Sequence changes in a nanobody modelled against a GspE N-terminal domain protein

The starting design was a nanobody that lay against a largely helical face of its target, a type II secretion system protein GspE N-terminal domain-containing protein from a Gammaproteobacteria bacterium. Every structure and binding effect described here was predicted by computation, not measured.

Target sequence: MQTQRFGQFLINRGVVSEADIYAALASQEAEKDQLGQIAIKQGYLTVKQVMEVLREQAGTALYFGEVAISMGYLSEEELYLLLQFQQDSRPRLGEILVETGKLTGRERDRLLQEFKALSDRGEQAVHDKGAAVTGN

Starting nanobody sequence: QVQLVESGGGLVQAGGSLRLSCTASGRTFGIGPMAWFRQAPGKEREFLATVNWNTGSTYYMDSVKGRFTISRDKGKNTVYLQMDSLKPEDTAVYYCTAKVLDDYSTYYWGQGTQVTVSS

Modelled complex:
């Protein structure tokens, strides 16, 4: 939620372009850990189970989590938790902007503080354009 | 079958600490993760933290990160939740869970232990 609005905040402040934000969001999505990897790391699936899910998934239009549930390896609640872990594995938008030279670390820290302060006062009710594509 | 028994709950003043324990018994050799949840009156059950039983790797929800620490002792078949800097909002029944990585991938729950944090 808050990350989806931070990009628009930065655009509105004129510190980065829309093109910079779209590129950073694409990098953020590309750098997230895969769900099978998260499941192994957190102990929810074995390596063998992940490989079986991937094999069953091949040639289908189904997502990993859907196949894992259908095979009885995950519940819907577990899938929800693993998706949360996956989301948290992504680098933050500000981190990517610093790494790609669109902000300095000092600028990112200052702007995050300003953003959080405005969010605490309820002044961040921007209703459009900040939505991010969610992962699997 | 796996049985989980929580202990260590009780009444504590705000700012205080408690350590919860959850001991697993029965056929424990398939456990993947163990986790703590809580449920306050009138609220939905909230996931808090999990530990990989074999590696000790942990994950925490933001609501408790920095205040709560999950750990395990494989020799005692026990997982712990160290709760520091407790707030009245932490008042809830705390549940331990374990998932067994077998054909059924069964989730086991303890009976819960009450934690009450007074102002």
């Amino acid at each position: 939620m808050q990350t989806q609005r931070f990009g628009q905040f930065l655009i509105n402040r004129g510190v980065v372009s829309e093109a910079d934000i779209y590129a950073a969001l694409a990098s953020q999505e590309a750098e997230k850990d895969q769900l099978g990897q998260i499941a192994i790391k957190q102990g929810y699936l074995t390596v063998k189970q992940v490989m079986e899910v991937l094999r069953e998934q091949a040639g289908t239009a189904l997502y990993f989590g859907e196949v894992a549930i259908s095979m009885g390896y995950l519940s819907e609640e577990e899938l929800y938790l693993l998706l949360q872990f996956q989301q948290d594995s992504r680098p933050r938008l500000g981190e990517i902007l610093v790494e790609t030279g669109k902000l300095t670390g000092r600028e990112r820290d200052r702007l995050l503080q300003e953003f959080k302060a405005l969010s605490d006062r309820g002044e961040q009710a921007v209703h459009d354009k900040g939505a991010a594509v969610t992962g699997n | 079958q796996v049985q989980l028994v929580e202990s260590g709950g009780g009444l504590v003043q705000a700012g205080g600490s408690l350590r919860l324990s959850c001991t697993a018994s029965g056929r424990t050799f398939g456990i993947g993760p163990m986790a703590w949840f809580r449920q306050a009156p009138g609220k939905e059950r909230e996931f808090l933290a999990t530990v990989n039983w074999n590696t000790g790797s942990t994950y925490y929800m933001d609501s408790v990160k920095g205040r709560f620490t999950i750990s395990r002792d494989k020799g005692k078949n026990t997982v712990y939740l160290q709760m520091d800097s407790l707030k009245p909002e932490d008042t809830a029944v705390y549940y331990c869970t374990a998932k067994v990585l077998d054909d059924y991938s069964t989730y086991y729950w303890g009976q819960g232990t009450q934690v009450t944090v007074s102002s």

Numbering is sequential along each chain, with no antibody scheme, and residues belong to the nanobody unless assigned to the target. In CDR3, K99 formed a salt bridge with target E78 and hydrogen bonds to the backbone of target Y44 and Y73. In CDR2, N52 bonded to the backbone of target K41, and Y59 lay against target F85 and D88. From the framework, F47 covered target L81 and F85, and R45 paired with target E77. Each variant was built on the best design so far, called the parent sequence.

The first variant carried L101F, at a CDR3 leucine that rested on target Y44 and T46. Predicted binding was stronger, and this became the parent sequence. The phenylalanine also reached target G43, L45 and Q49, suggesting that its broad ring covered more of this loop.

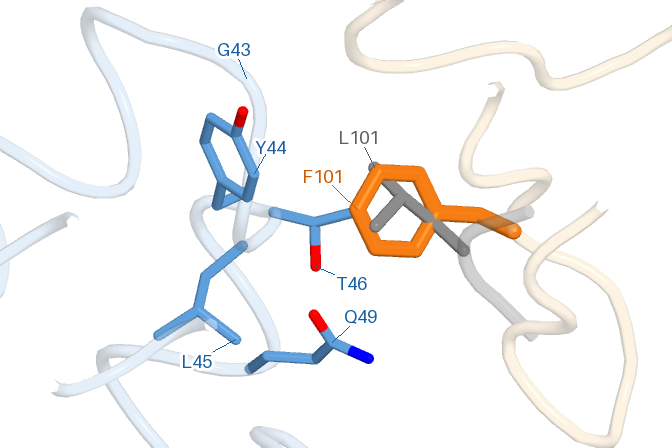
L101F beside target G43, Y44, L45, T46 and Q49, with the old side chain gray, the new one orange and target residues blue. In every panel, a dashed line is a polar contact in that particular model; a bond that most other predictions lack is treated as absent in the text.

G32F, Y59W and F101L were tried together. G32 in CDR1 had only grazed target G43, Y59 had packed against target F85 and hydrogen-bonded to D88, and F101 had covered the target loop around Y44. The variant scored far below the parent sequence and could not be placed reliably. Added bulk at positions 32 and 59 may have crowded the interface, but the changes could not be separated.

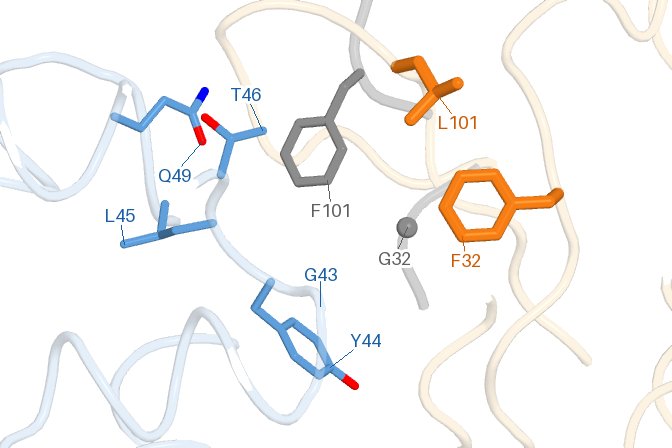
F101L and G32F near target G43 to T46 and Q49, with the variant laid onto the earlier design's pose.

Y107Q replaced a CDR3 tyrosine that leaned on target E78. Predicted binding weakened, and the binding position became uncertain. A flexible amide may have suited this glutamate less well than a more rigid, hydroxyl-bearing side chain.

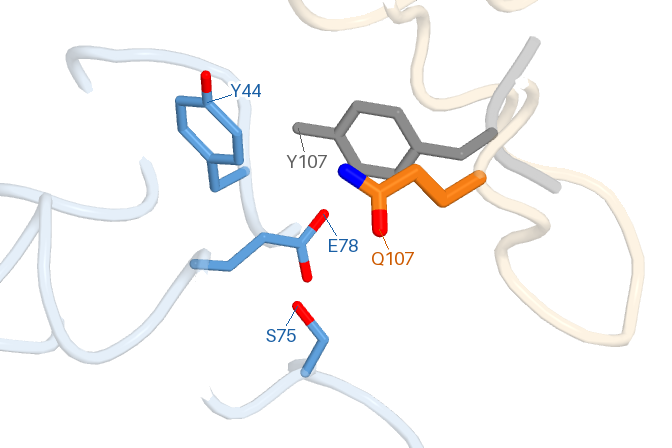
Y107Q with target Y44, S75 and E78.

Y104K changed a CDR3 residue with no persistent target contact. This variant scored above the parent sequence and replaced it. The lysine made no lasting contact either, so the contacts did not explain the gain.

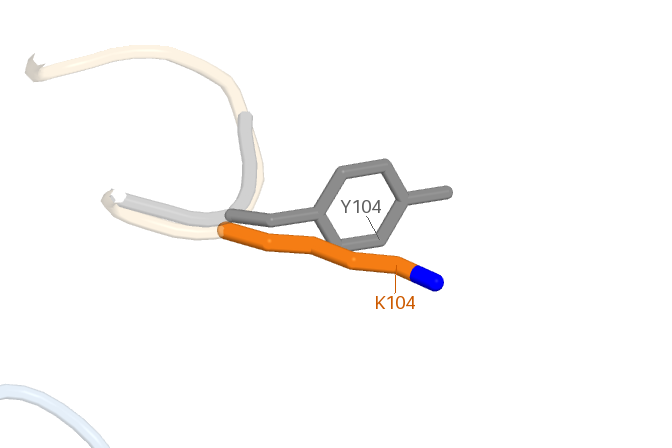
Y104K, with no target residue close enough to be drawn.

The next variant combined T50K, N52D and Y107T. T50 had hydrogen-bonded to target Y44 and touched F85, N52 had held target K41 and Q42, and Y107 had lain against target E78. Predicted binding was weaker. K50 bonded to target Q42 and T107 to target E78, but D52 lost the backbone bond to target K41, and Y59 stopped packing against target D88. Aspartate lacks asparagine's hydrogen-bond donor, which may have contributed.

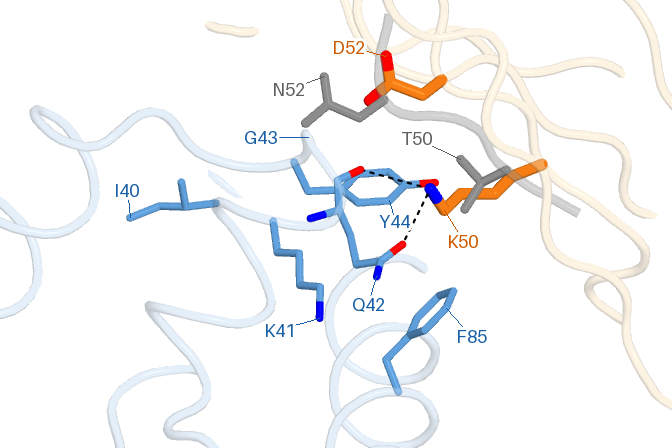
T50K and N52D beside target I40 to Y44 and F85.

T50I, F101L and Y107T altered residues that contacted target Y44 and F85, the target's Y44 loop, and target E78, respectively. The result fell far below the parent sequence, with no dependable pose. Isoleucine could not have kept the threonine hydroxyl's bond to target Y44, one possible cause among several.

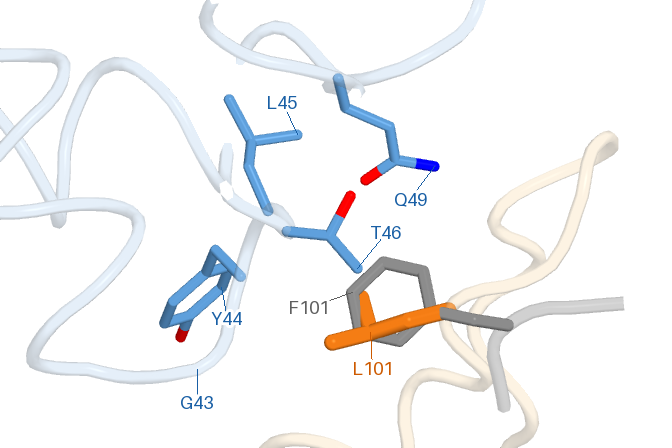
F101L with target G43 to T46 and Q49.

Y59F was paired with K99W. Y59 had bonded to target D88, while K99 had tied together target E78 and the backbone of Y44 and Y73. Predicted binding was much weaker, and no convincing arrangement emerged. Losing both a hydroxyl and a positive charge probably left these target carboxylates without their partners.

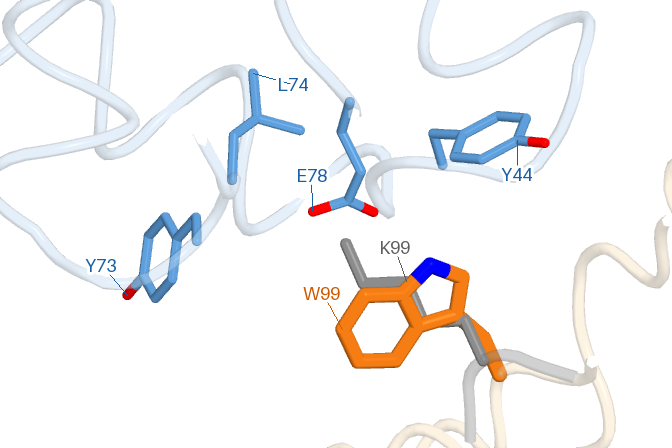
K99W near target Y44, Y73, L74 and E78, with the variant laid onto the earlier design's pose.

Another variant contained P33L, Y59H and S105L. P33 in CDR1 had sat on target G43 and Y44, Y59 on target F85 and D88, and S105 had just brushed target Q49. It scored far below the parent sequence, and its placement was unresolved. Histidine may have been too short to span the tyrosine's contacts, although the leucines could also have contributed.

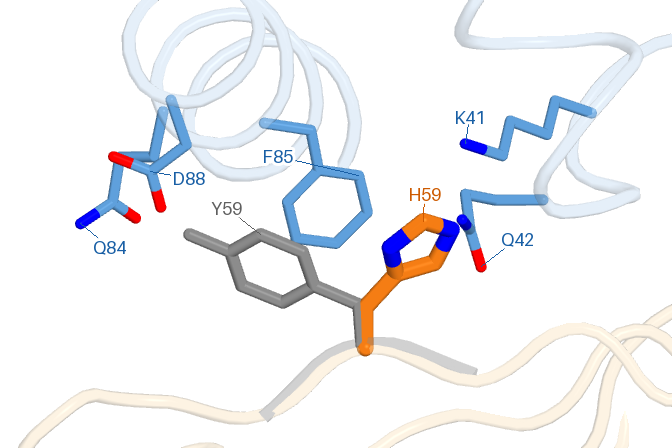
Y59H near target K41, Q42, Q84, F85 and D88, with the variant laid onto the earlier design's pose.

F101L and S105P were then combined, changing the ring on the target's Y44 loop and the serine at the edge of target Q49. Stronger binding was predicted, and both changes entered the parent sequence. L101 covered target Y44, L45 and T46, P105 packed against target Y73, and the D102 backbone bonded to target Q49. Since leucine had earlier trailed phenylalanine, the proline may have helped by stiffening CDR3, but it was not tested alone.

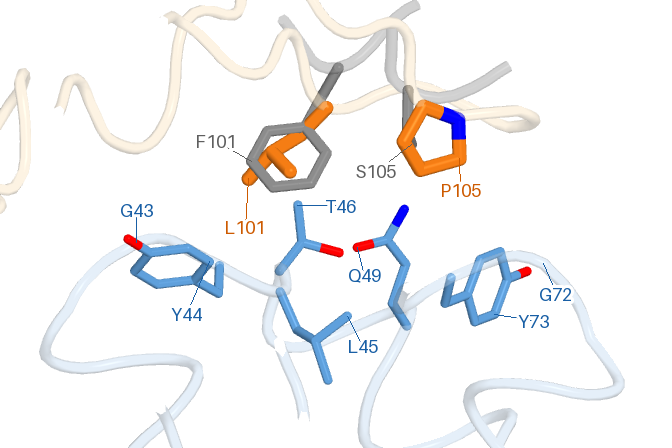
F101L and S105P with target G43 to T46, Q49, G72 and Y73.

Y107T was next tried alone, where the tyrosine now both touched and hydrogen-bonded to target E78. Predicted binding was essentially unchanged, and the parent sequence stayed. Threonine kept the hydrogen bond without the packing, suggesting that a hydroxyl mattered more here than a ring.

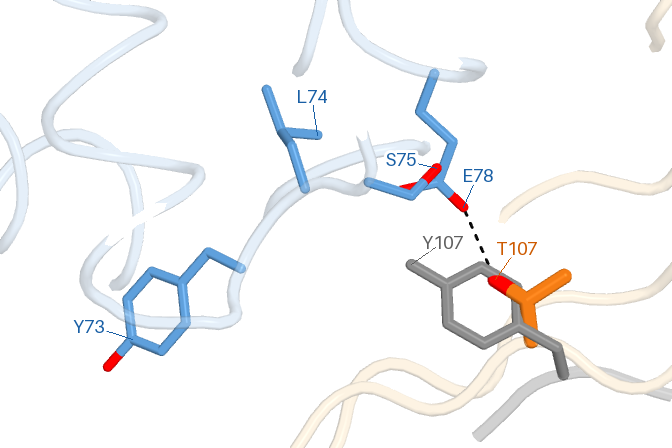
Y107T with target Y73, L74, S75 and E78.

Y59V shortened the side chain that spanned target F85 and D88. The variant scored below the parent sequence. Valine still touched target F85 but lost D88 entirely, and the bond from T50 to target Y44 also disappeared. This single change suggested that tyrosine's reach and hydroxyl were useful along this helix.

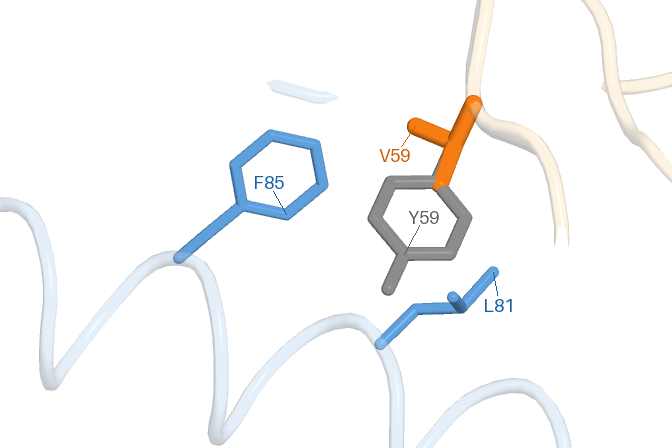
Y59V with target L81 and F85, with the old binder laid onto the new pose.

P33L, D103P and Y107T came together, at residues that had rested on target G43 and Y44, skimmed target Y73, and bonded to target E78, respectively. The variant scored about level with the parent sequence and was not kept. L33 and T107 preserved the main contacts, while P103 only grazed target Q49. A new bond from the L101 backbone to target Q49 may have offset the loss of T50's contacts with target Y44 and F85.

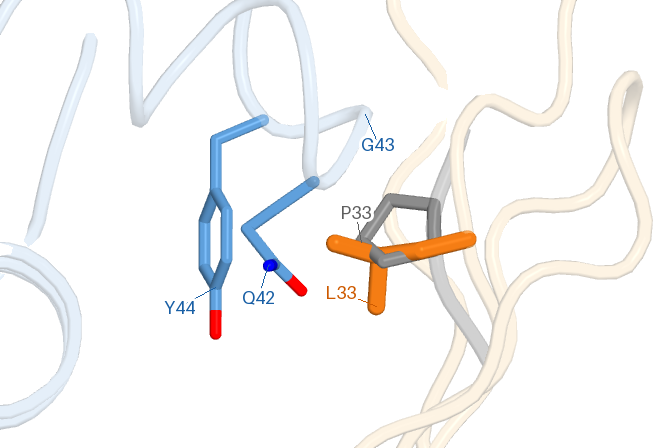
P33L with target Q42, G43 and Y44.

A further variant joined P33A, T55D and Y107T. P33 had lain on target G43 and Y44, T55 in CDR2 had scarcely met target K41, and Y107 had engaged target E78. Predicted binding strengthened, making this the parent sequence. A33 and T107 kept their predecessors' contacts, D55 made none consistently, and Y59 gained hydrogen bonds to the backbone of target Q84 and F85. Because Y107T alone had been neutral, the gain probably involved one or both of the other changes, perhaps through a small shift in seating.

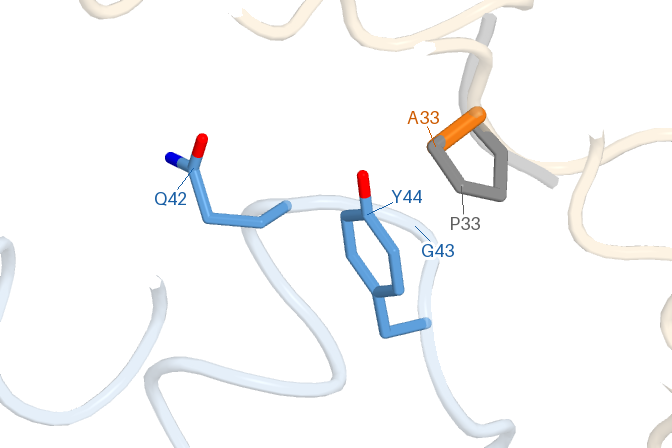
P33A with target Q42, G43 and Y44.

L101R and D103Q replaced the leucine on target Y44, L45 and T46 and an aspartate that lightly touched target Q49 and Y73. Predicted binding came out weaker. R101 bonded to the backbone of target G43, and both new residues bonded through their backbones to target Q49, but Y59 lost its bond to the backbone of target F85. Placing a charge on a partly nonpolar patch may have cost more than the new bonds returned.

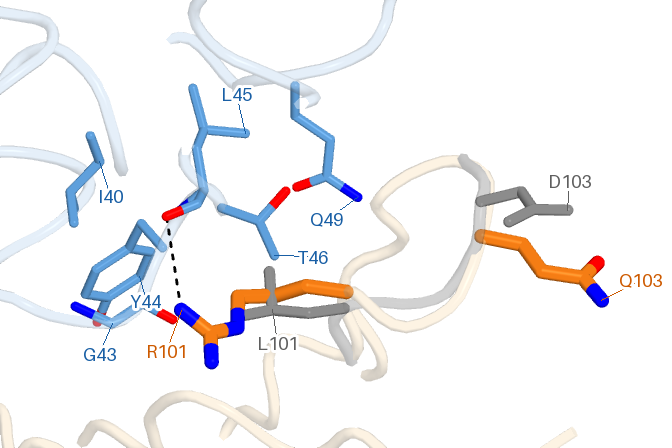
L101R and D103Q with target I40, G43 to T46 and Q49.

L101I exchanged the same leucine, on target Y44, L45 and T46, for its isomer. Predicted binding hardly moved, and the parent sequence was retained. Isoleucine covered the same residues, and backbone bonding to target Q49 passed from D102 to I101 and D103. The patch appeared to accept either hydrophobic shape.

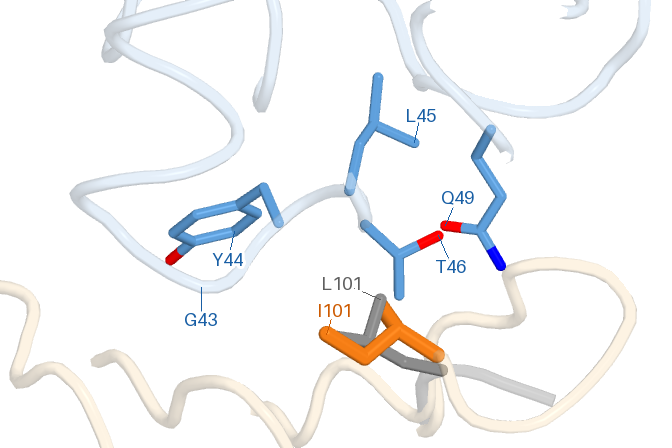
L101I with target G43 to T46 and Q49.

The best design overall carried P33A, T55D, Y104K, S105P and Y107T, with position 101 back at leucine. Its predicted binding was far stronger than that of the starting design, and its interface was modelled with moderate confidence.

Final nanobody sequence: QVQLVESGGGLVQAGGSLRLSCTASGRTFGIGAMAWFRQAPGKEREFLATVNWNDGSTYYMDSVKGRFTISRDKGKNTVYLQMDSLKPEDTAVYYCTAKVLDDKPTTYWGQGTQVTVSS

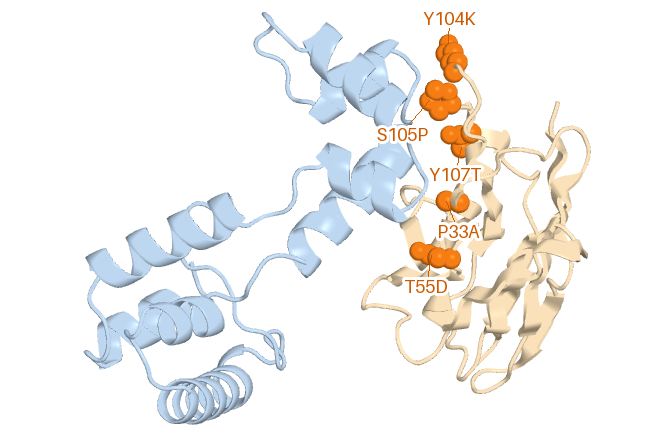
The whole final complex, with the target pale blue, the nanobody pale orange and side chains that differ from the start as orange spheres.

For this target, the predictions favored a hydrophobic residue at 101 over target Y44, L45 and T46, tyrosine at 59 along target Q84, F85 and D88, and a hydroxyl-bearing residue at 107 beside target E78. Lysine at 104 helped for unclear reasons, while A33, D55 and P105, the last against target Y73, were favored only in combinations. The best designs also kept K99 paired with target E78, T50 and N52 bonded near target K41 to Y44, and the unvaried R45 and F47 against target E77 and L81. The predictions argued most directly against valine at 59 and glutamine at 107. Less certainly, since these changes came in groups, they disfavored other rings at 59, bulk at 32, arginine at 101 and replacement of T50, N52 or K99.